The target is acyl-coenzyme A thioesterase 13 from Bruchini, possibly one domain of it: MTLTVNHLMNTLKNSHKFDRVMKDIVLKVLKEGKCVAEMKVGEEHTNPIGGLHGGCSATLVDNISSYALLSHGKGAVASVSVDMHMTYIKGAKVGDTLKIEGRTMKVEKMLAFLEDEITNIETGHLLFKGSRTFFLSKL

The starting binder is a nanobody: DVQLQASGGGSVQAGGSLRLSCVASQNIVETAIMGWYRQVPGSQRERVALIYHIVNIYAGSVEGRFTISRDNAKNSIYLQMNNLKPEDSAVYYCRADFGGSYWGQGTQVTVSS

A model of the two together, with the target as the first chain:
């Protein structure tokens, strides 16, 4: 099956809303409950001391896990995020390239469970972990 | 309460094109999970295409032939259906997921051999 990804890059670059923090993402995989994206860290993604802002990494997990679930073959559609948990392991700096991977771990009748990782592509280091639980809409 | 108005169905010969439109009663198209579903009599309603934020997802049977899009200013989504086949004949429904799930009325698509 051919991967079908629609990159609305100009939409994000022109956004005046919080999703602009993702303007430089490139989606690589969106299939069978999995989403993989890459993003180079720019100055606009950093906190005042020059490290990748924790809110930016949380936003990446938030969106990538949502896309991962949408790609699941059972037609699961999230209605409400129940929780999101972030573990901040290691920082990133301007020029680093992030790999963000979200995976659907289990889909039940009313709930879906997802896990996410953010790694530095060049070093292979794990930077952040995320987990999420979604309440599902019925078809 | 969100109301969805679907239109653009009709009859065409195989190989033809149609464009479906769906207008939402509230300004939700930019933020909701929006999509098109279809149903033939005696079958379950099946997902055809979704659009959410920066991603579009298609059923394998329509990939490369159908394109979902949105126009936030008109609070609308569209389904451009090219190279239509008789098996695409169905009632097409617009759906929005925005806190709750909302369905439009169906619009009939009929593709003749």
């Amino acid at each position: 099956m051919t991967l079908t990804v629609n990159h609305l890059m100009n939409t994000l670059k022109n956004s005046h809303k919080f999703d602009r923090v993702m303007k430089d993402i490139v989606l690589k995989v969106l299939k069978e409950g999995k989403c993989v994206a890459e993003m180079k860290v720019g100055e606009e993604h950093t906190n005042p001391i020059g490290g990748l802002h924790g809110g930016c990494s949380a936003t990446l997990v938030d969106n990538i896990s949502s896309y991962a679930l949408l790609s699941h073959g059972k037609g699961a559609v999230a209605s409400v995020s129940v929780d999101m948990h972030m573990t901040y392991i290691k920082g990133a700096k301007v020029g680093d390239t992030l790999k963000i991977e979200g995976r659907t771990m289990k889909v039940e009748k009313m709930l879906a469970f997802l896990e996410d990782e953010i790694t530095n592509i060049e070093t292979g280091h794990l930077l952040f972990k995320g987990s999420r639980t979604f309440f599902l809409s019925k078809l | 309460d969100v109301q969805l108005q679907a239109s653009g169905g009709g009859s065409v010969q195989a190989g033809g094109s149609l464009r479906l439109s769906c207008v939402a009663s509230q300004n939700i198209v930019e933020t909701a999970i929006m999509g098109w579903y279809r149903q033939v009599p005696g079958s379950q309603r099946e997902r055809v295409a979704l659009i959410y934020h920066i991603v579009n997802i298609y059923a394998g049977s329509v990939e490369g032939r159908f394109t979902i899009s949105r126009d936030n200013a008109k609070n609308s989504i569209y389904l451009q259906m090219n190279n239509l086949k008789p098996e695409d004949s169905a009632v097409y429904y617009c759906r929005a997921d925005f806190g709750g799930s909302y369905w439009g009325q169906g619009t009939q698509v009929t593709v003749s051999s």

Residues are numbered sequentially along each chain. The nanobody's CDR2, from Y52 to I57, lies against the target's helical L8, L12, Y67 and L70 and strand residues L27 and L30. CDR3 meets the target's loop residues V77, S137, K138 and L139, while framework R47 hydrogen-bonds to the backbone of target L70. All structures and binding effects here are model predictions, and experiments might show otherwise.

The first mutant combines H53Y, V55K and N56S in CDR2. H53 hydrogen-bonds to target D19 and Y67, V55 rests on target L30 and Y67, and N56 hydrogen-bonds to target N6. Predicted affinity is far lower, and no reliable pose emerges. Lysine probably brings charge onto a nonpolar patch, and tyrosine may not reproduce the histidine's hydrogen bonds.

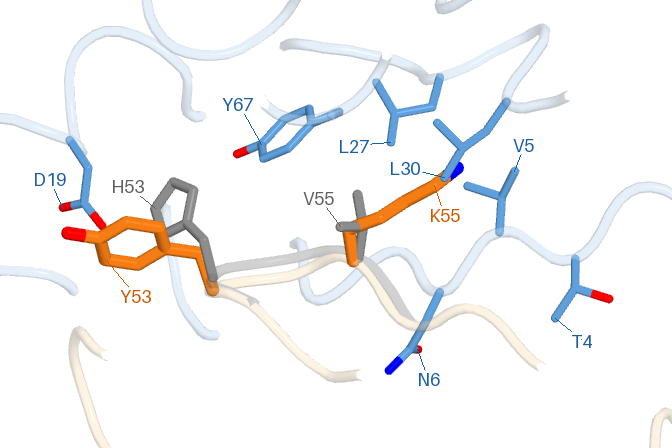
V55K and H53Y overlaid on the starting pose, with old side chains gray, new ones orange and target residues, including D19, L30 and Y67, blue. Here and below, any dashes link polar atoms that lie close in one sampled model; only those that persist from model to model count as bonds in the text.

Next come I54T and D97Q. I54 sits among target L8, L12, L27 and Y67, while D97, in CDR3, touches target V77 and hydrogen-bonds to S137. The result is much lower predicted affinity and an uncertain placement. Threonine, smaller and more polar, may fill the hydrophobic site poorly, though the lost charge at 97 could also matter.

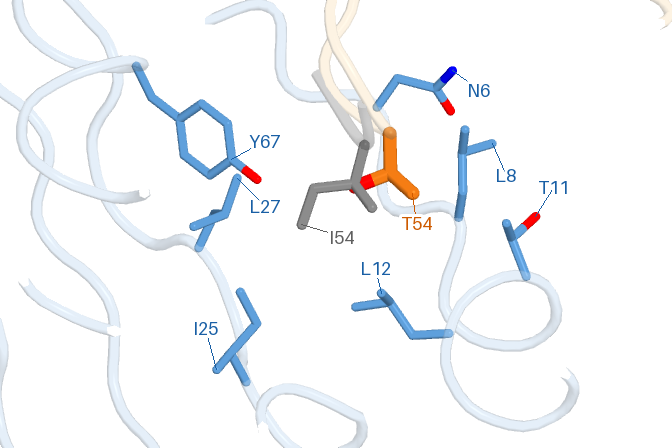
I54T overlaid on the starting pose, near target L8, L12, L27 and Y67.

V55N, I57L and S101H change the valine on target L30 and Y67, an isoleucine on target L30, L70 and S71, and a CDR3 serine that grazes target S137 and K138. Predicted affinity falls steeply, with no dependable binding mode. The asparagine is a plausible cause, since its amide gains little from a leucine and an aromatic ring.

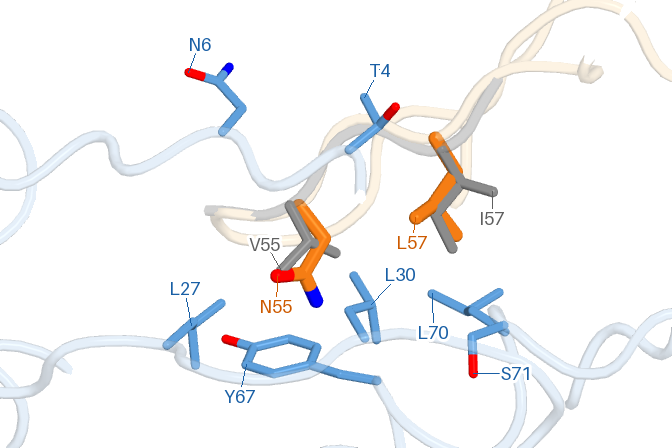
I57L and V55N overlaid on the starting pose, beside target L30, Y67, L70 and S71.

L50R, I57R and Y58F all lie in CDR2. L50 brushes target L70, I57 covers target L30, L70 and S71, and Y58 just reaches target T4. This mutant has far lower predicted affinity and cannot be placed with confidence. Two long, charged arginines are probably hard to accommodate around the target's L70.

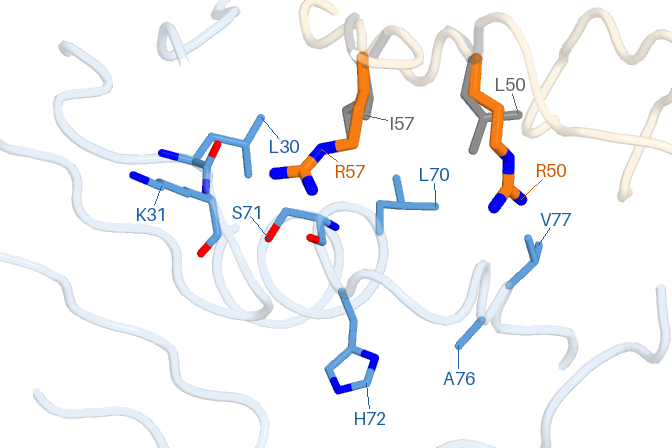
I57R and L50R overlaid on the starting pose, around target L30, L70 and S71.

V55I, I57L and D97E are conservative mutations. V55 and I57 share target L30 and touch Y67 and L70 respectively, and D97 contacts target V77 and S137. Predicted affinity is higher, and this mutant becomes the current lead. The earlier contacts persist, while I55 adds target L3, L57 adds M1, and E97 adds A78 and S79. The binder's R95 now also rests on target V77. Extra reach with unchanged chemistry may explain the gain, although no one mutation can be credited.

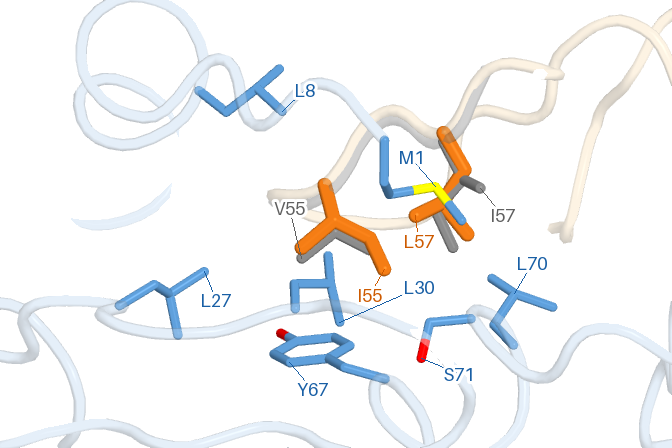
V55I and I57L among target M1, L30, Y67, L70 and S71.

On this background, Y52D and I54S replace a tyrosine lying on target Y67 and L70 and the isoleucine against target L12, L27 and Y67. Predicted affinity drops sharply, leaving no trustworthy pose. Both mutations trade a sizeable packing surface for a small polar group, which likely leaves the target's Y67 poorly covered.

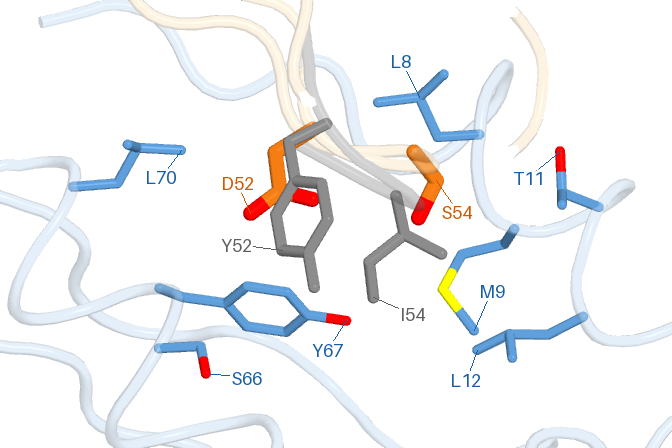
I54S and Y52D overlaid on the lead's pose, near target L12, Y67 and L70.

Another mutant carries N56E, L57W and R95W. N56 now only skims target T2, L3, T4 and L8, and L57 touches target M1, L30, L70 and S71. R95, in CDR3, lies on target V77 and hydrogen-bonds to the K138 backbone. Much lower predicted affinity follows, with the pose unresolved. Tryptophan may crowd position 57 and is unlikely to preserve the arginine's hydrogen bond at 95.

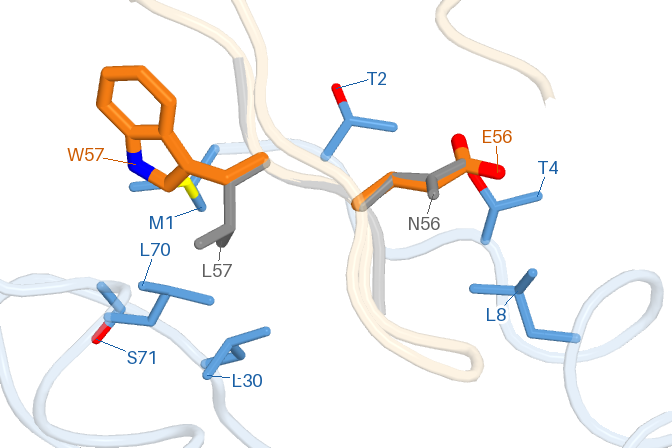
L57W and N56E overlaid on the lead's pose, by target M1, T4, L30 and L70.

L50V and Y52T shorten two CDR2 residues, the first in light contact with target L70 and the second resting on Y67 and L70. Predicted affinity is far lower, and the modelled placement is unreliable. Removing the aromatic ring, as Y52D also does, probably takes away packing against the target helix.

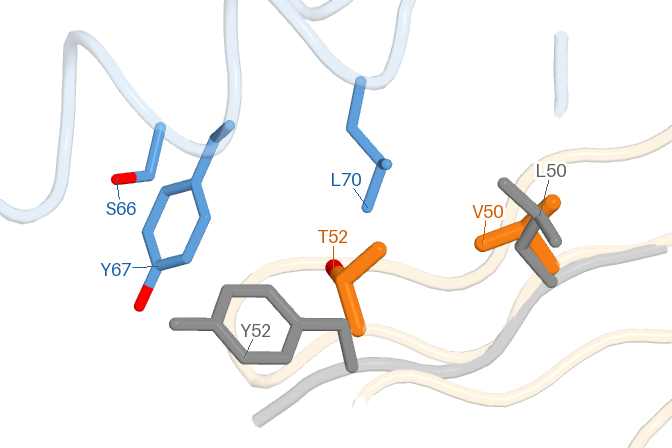
L50V and Y52T overlaid on the lead's pose, facing target S66, Y67 and L70.

In L50I, N56P and Y58H, the original binder residues lie at the margins: L50 near target L70, N56 near target T4 and L8, and Y58 on target T2. Predicted affinity is greatly reduced, with no convincing pose. Such modest contacts do not explain the loss, though proline may distort the CDR2 backbone.

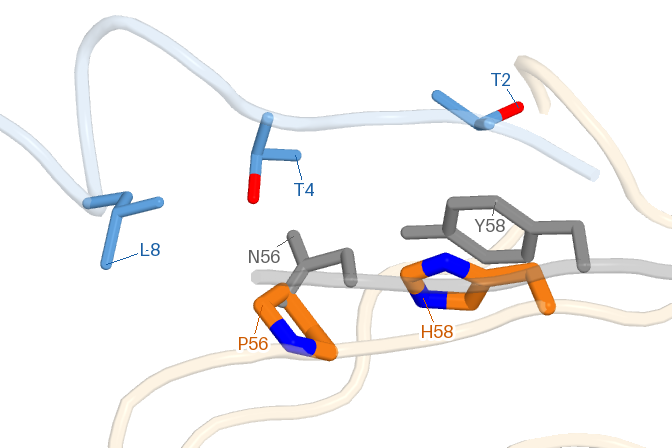
N56P and Y58H near target T2, T4 and L8.

H53L and L57Y alter the histidine bonded to target D19 and Y67 and the leucine over target L30, L70 and S71. The pair gives far lower predicted affinity and no well-defined complex. Leucine cannot make the histidine's side-chain hydrogen bonds, and tyrosine may be too bulky at 57.

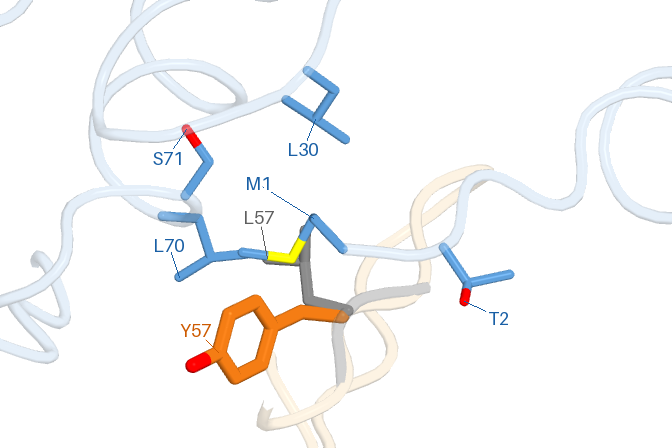
L57Y overlaid on the lead's pose, against target M1, L30, L70 and S71.

L50M and L57W change two leucines that meet target L70, the first lightly and the second along with M1, L30 and S71. Predicted affinity is again much lower, and the pose is doubtful. Every mutant with a large side chain at 57 has fared this way, suggesting limited room, but each carries other mutations too.

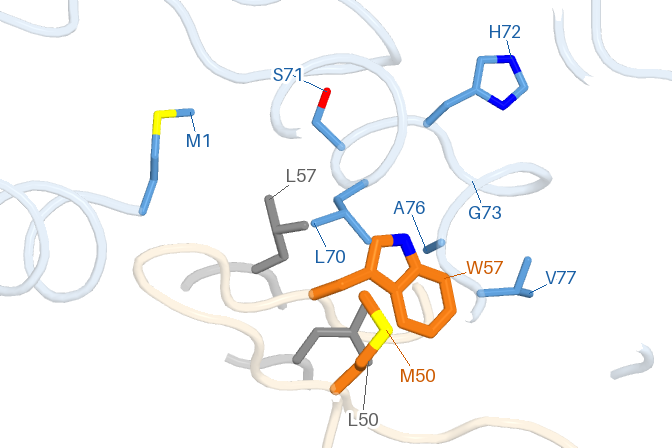
L57W and L50M near target M1, L70, S71 and V77.

E30Q, I54Y and E97T span all three CDRs. The binder's E30, initially salt-bridged to target K17, has no lasting contact in the current lead. I54 touches target L12, L27 and Y67, and E97 touches target V77, A78 and S79 and bonds to S137. Predicted affinity plunges, and no secure pose is found. Tyrosine may overfill the site that serine and threonine underfill, while threonine at 97 loses both reach and charge.

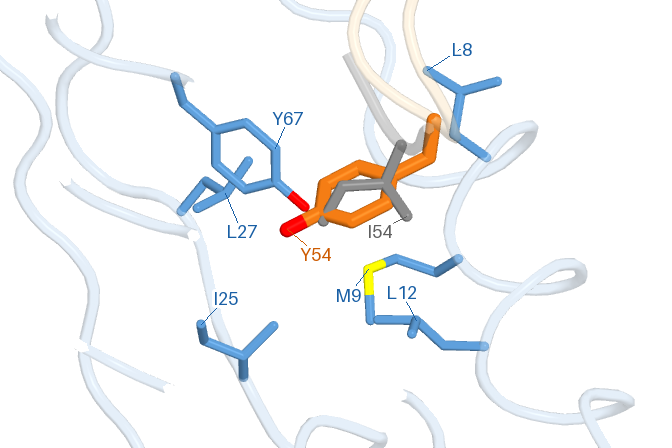
I54Y overlaid on the lead's pose, among target L8, L12, L27 and Y67.

N56D and Y58L act on the CDR2 edge, where N56 grazes target T2, L3, T4 and L8 and Y58 lies on target T2. Here predicted affinity is higher, and both mutations pass into the current lead. D56 hydrogen-bonds to target T4 and rests on L8, whereas L58 makes no persistent contact. The binder's R70 also gains a hydrogen bond to target T11. These polar links may outweigh the lost tyrosine contact, although the two mutations are not tested separately.

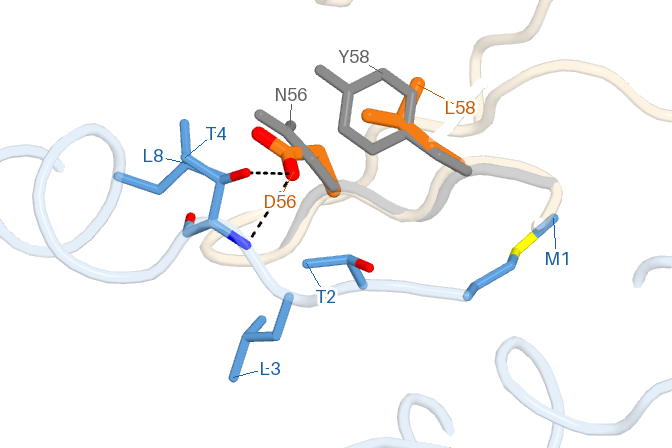
N56D and Y58L beside target T2, T4 and L8.

I33Y, I51V and L58P follow. I33, in CDR1, touches target L70 and V77, I51 touches target L8, and L58 has no regular partner. Predicted affinity is far lower, without a credible pose. Tyrosine could crowd the target's L70 and V77, valine could loosen the contact with L8, or proline could strain the backbone.

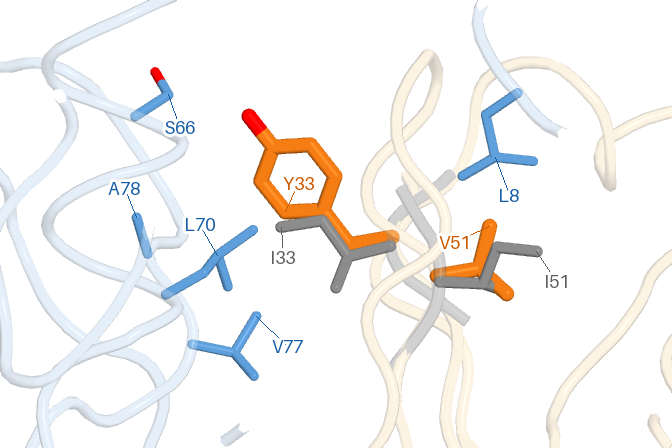
I33Y and I51V overlaid on the lead's pose, near target L8, L70 and V77.

D56K and E97D replace the aspartate bonded to target T4 and the glutamate that spans target V77 and S79 and bonds to S137. Predicted affinity is lower, and the lead stays unchanged. K56 bonds to target H7 instead, and D97 keeps only V77. The binder's R70 loses its bond to target T11, and R95 its contact with V77. This thinner network probably explains the decline, though aspartate at 97 does reach S137 in the starting design.

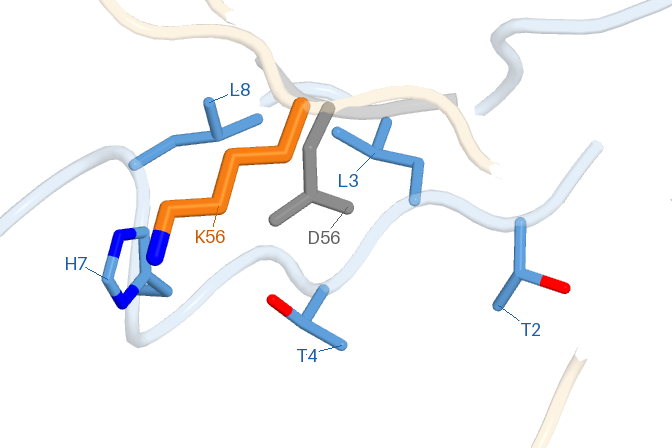
D56K near target T4, H7 and L8.

I55V and L57V each remove a carbon, from residues on target L30 and Y67 and on target L30, L70 and S71 respectively. The mutant has higher predicted affinity and becomes the current lead. Both valines keep those partners, while the binder's Y52 loses contact with target L70. The contacts do not explain the gain, but compact side chains may seat CDR2 more comfortably.

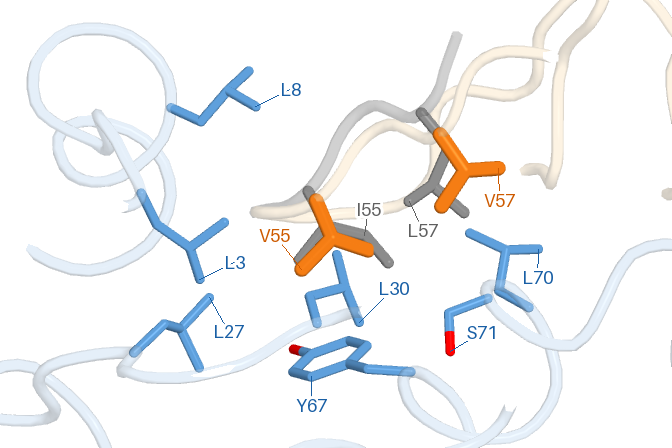
I55V and L57V against target L30, Y67, L70 and S71.

That mutant is the best overall, with far higher predicted affinity than the start and a confidently modelled interface. It carries N56D, I57V, Y58L and D97E, with position 55 back at valine.

Its sequence is: DVQLQASGGGSVQAGGSLRLSCVASQNIVETAIMGWYRQVPGSQRERVALIYHIVDVLAGSVEGRFTISRDNAKNSIYLQMNNLKPEDSAVYYCRAEFGGSYWGQGTQVTVSS

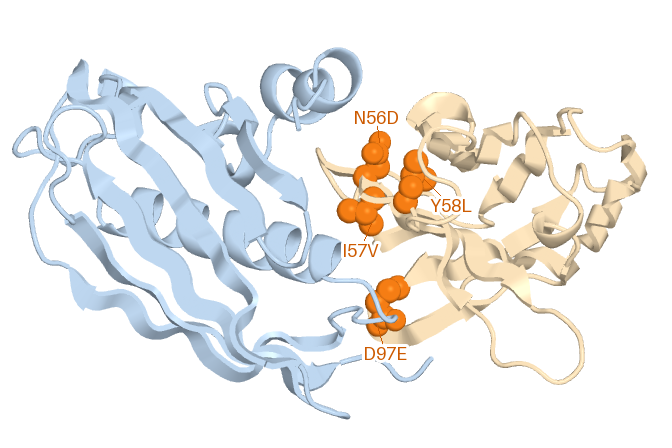
The final complex, with the target pale blue, the binder pale orange and side chains that differ from the start as orange spheres.

The predictions favor a binder whose CDR2 covers the target's hydrophobic face with closely fitted side chains: tyrosine at 52 on Y67, isoleucine at 54 against L12 and Y67, and small to medium aliphatic residues at 55 and 57 around L30 and L70, with paired valines doing best. The binder's I33 covers target V77, and its Y37 and W103 meet target L139.

The favored polar contacts join binder H53 to target D19 and Y67, binder R47 and R95 to the target backbone at L70 and K138, binder R70 to target T11, and glutamate at 97 to target S137. Aspartate at 56 accompanies a predicted gain, though its bond to target T4 is not a steady feature of the final model. Because mutations always come in groups, the cautions are inferences: avoid small polar residues at 52 and 54, polar or charged ones at 55, bulky ones at 54 and 57, proline at 56 or 58, and loss of the histidine at 53 or the acid at 97.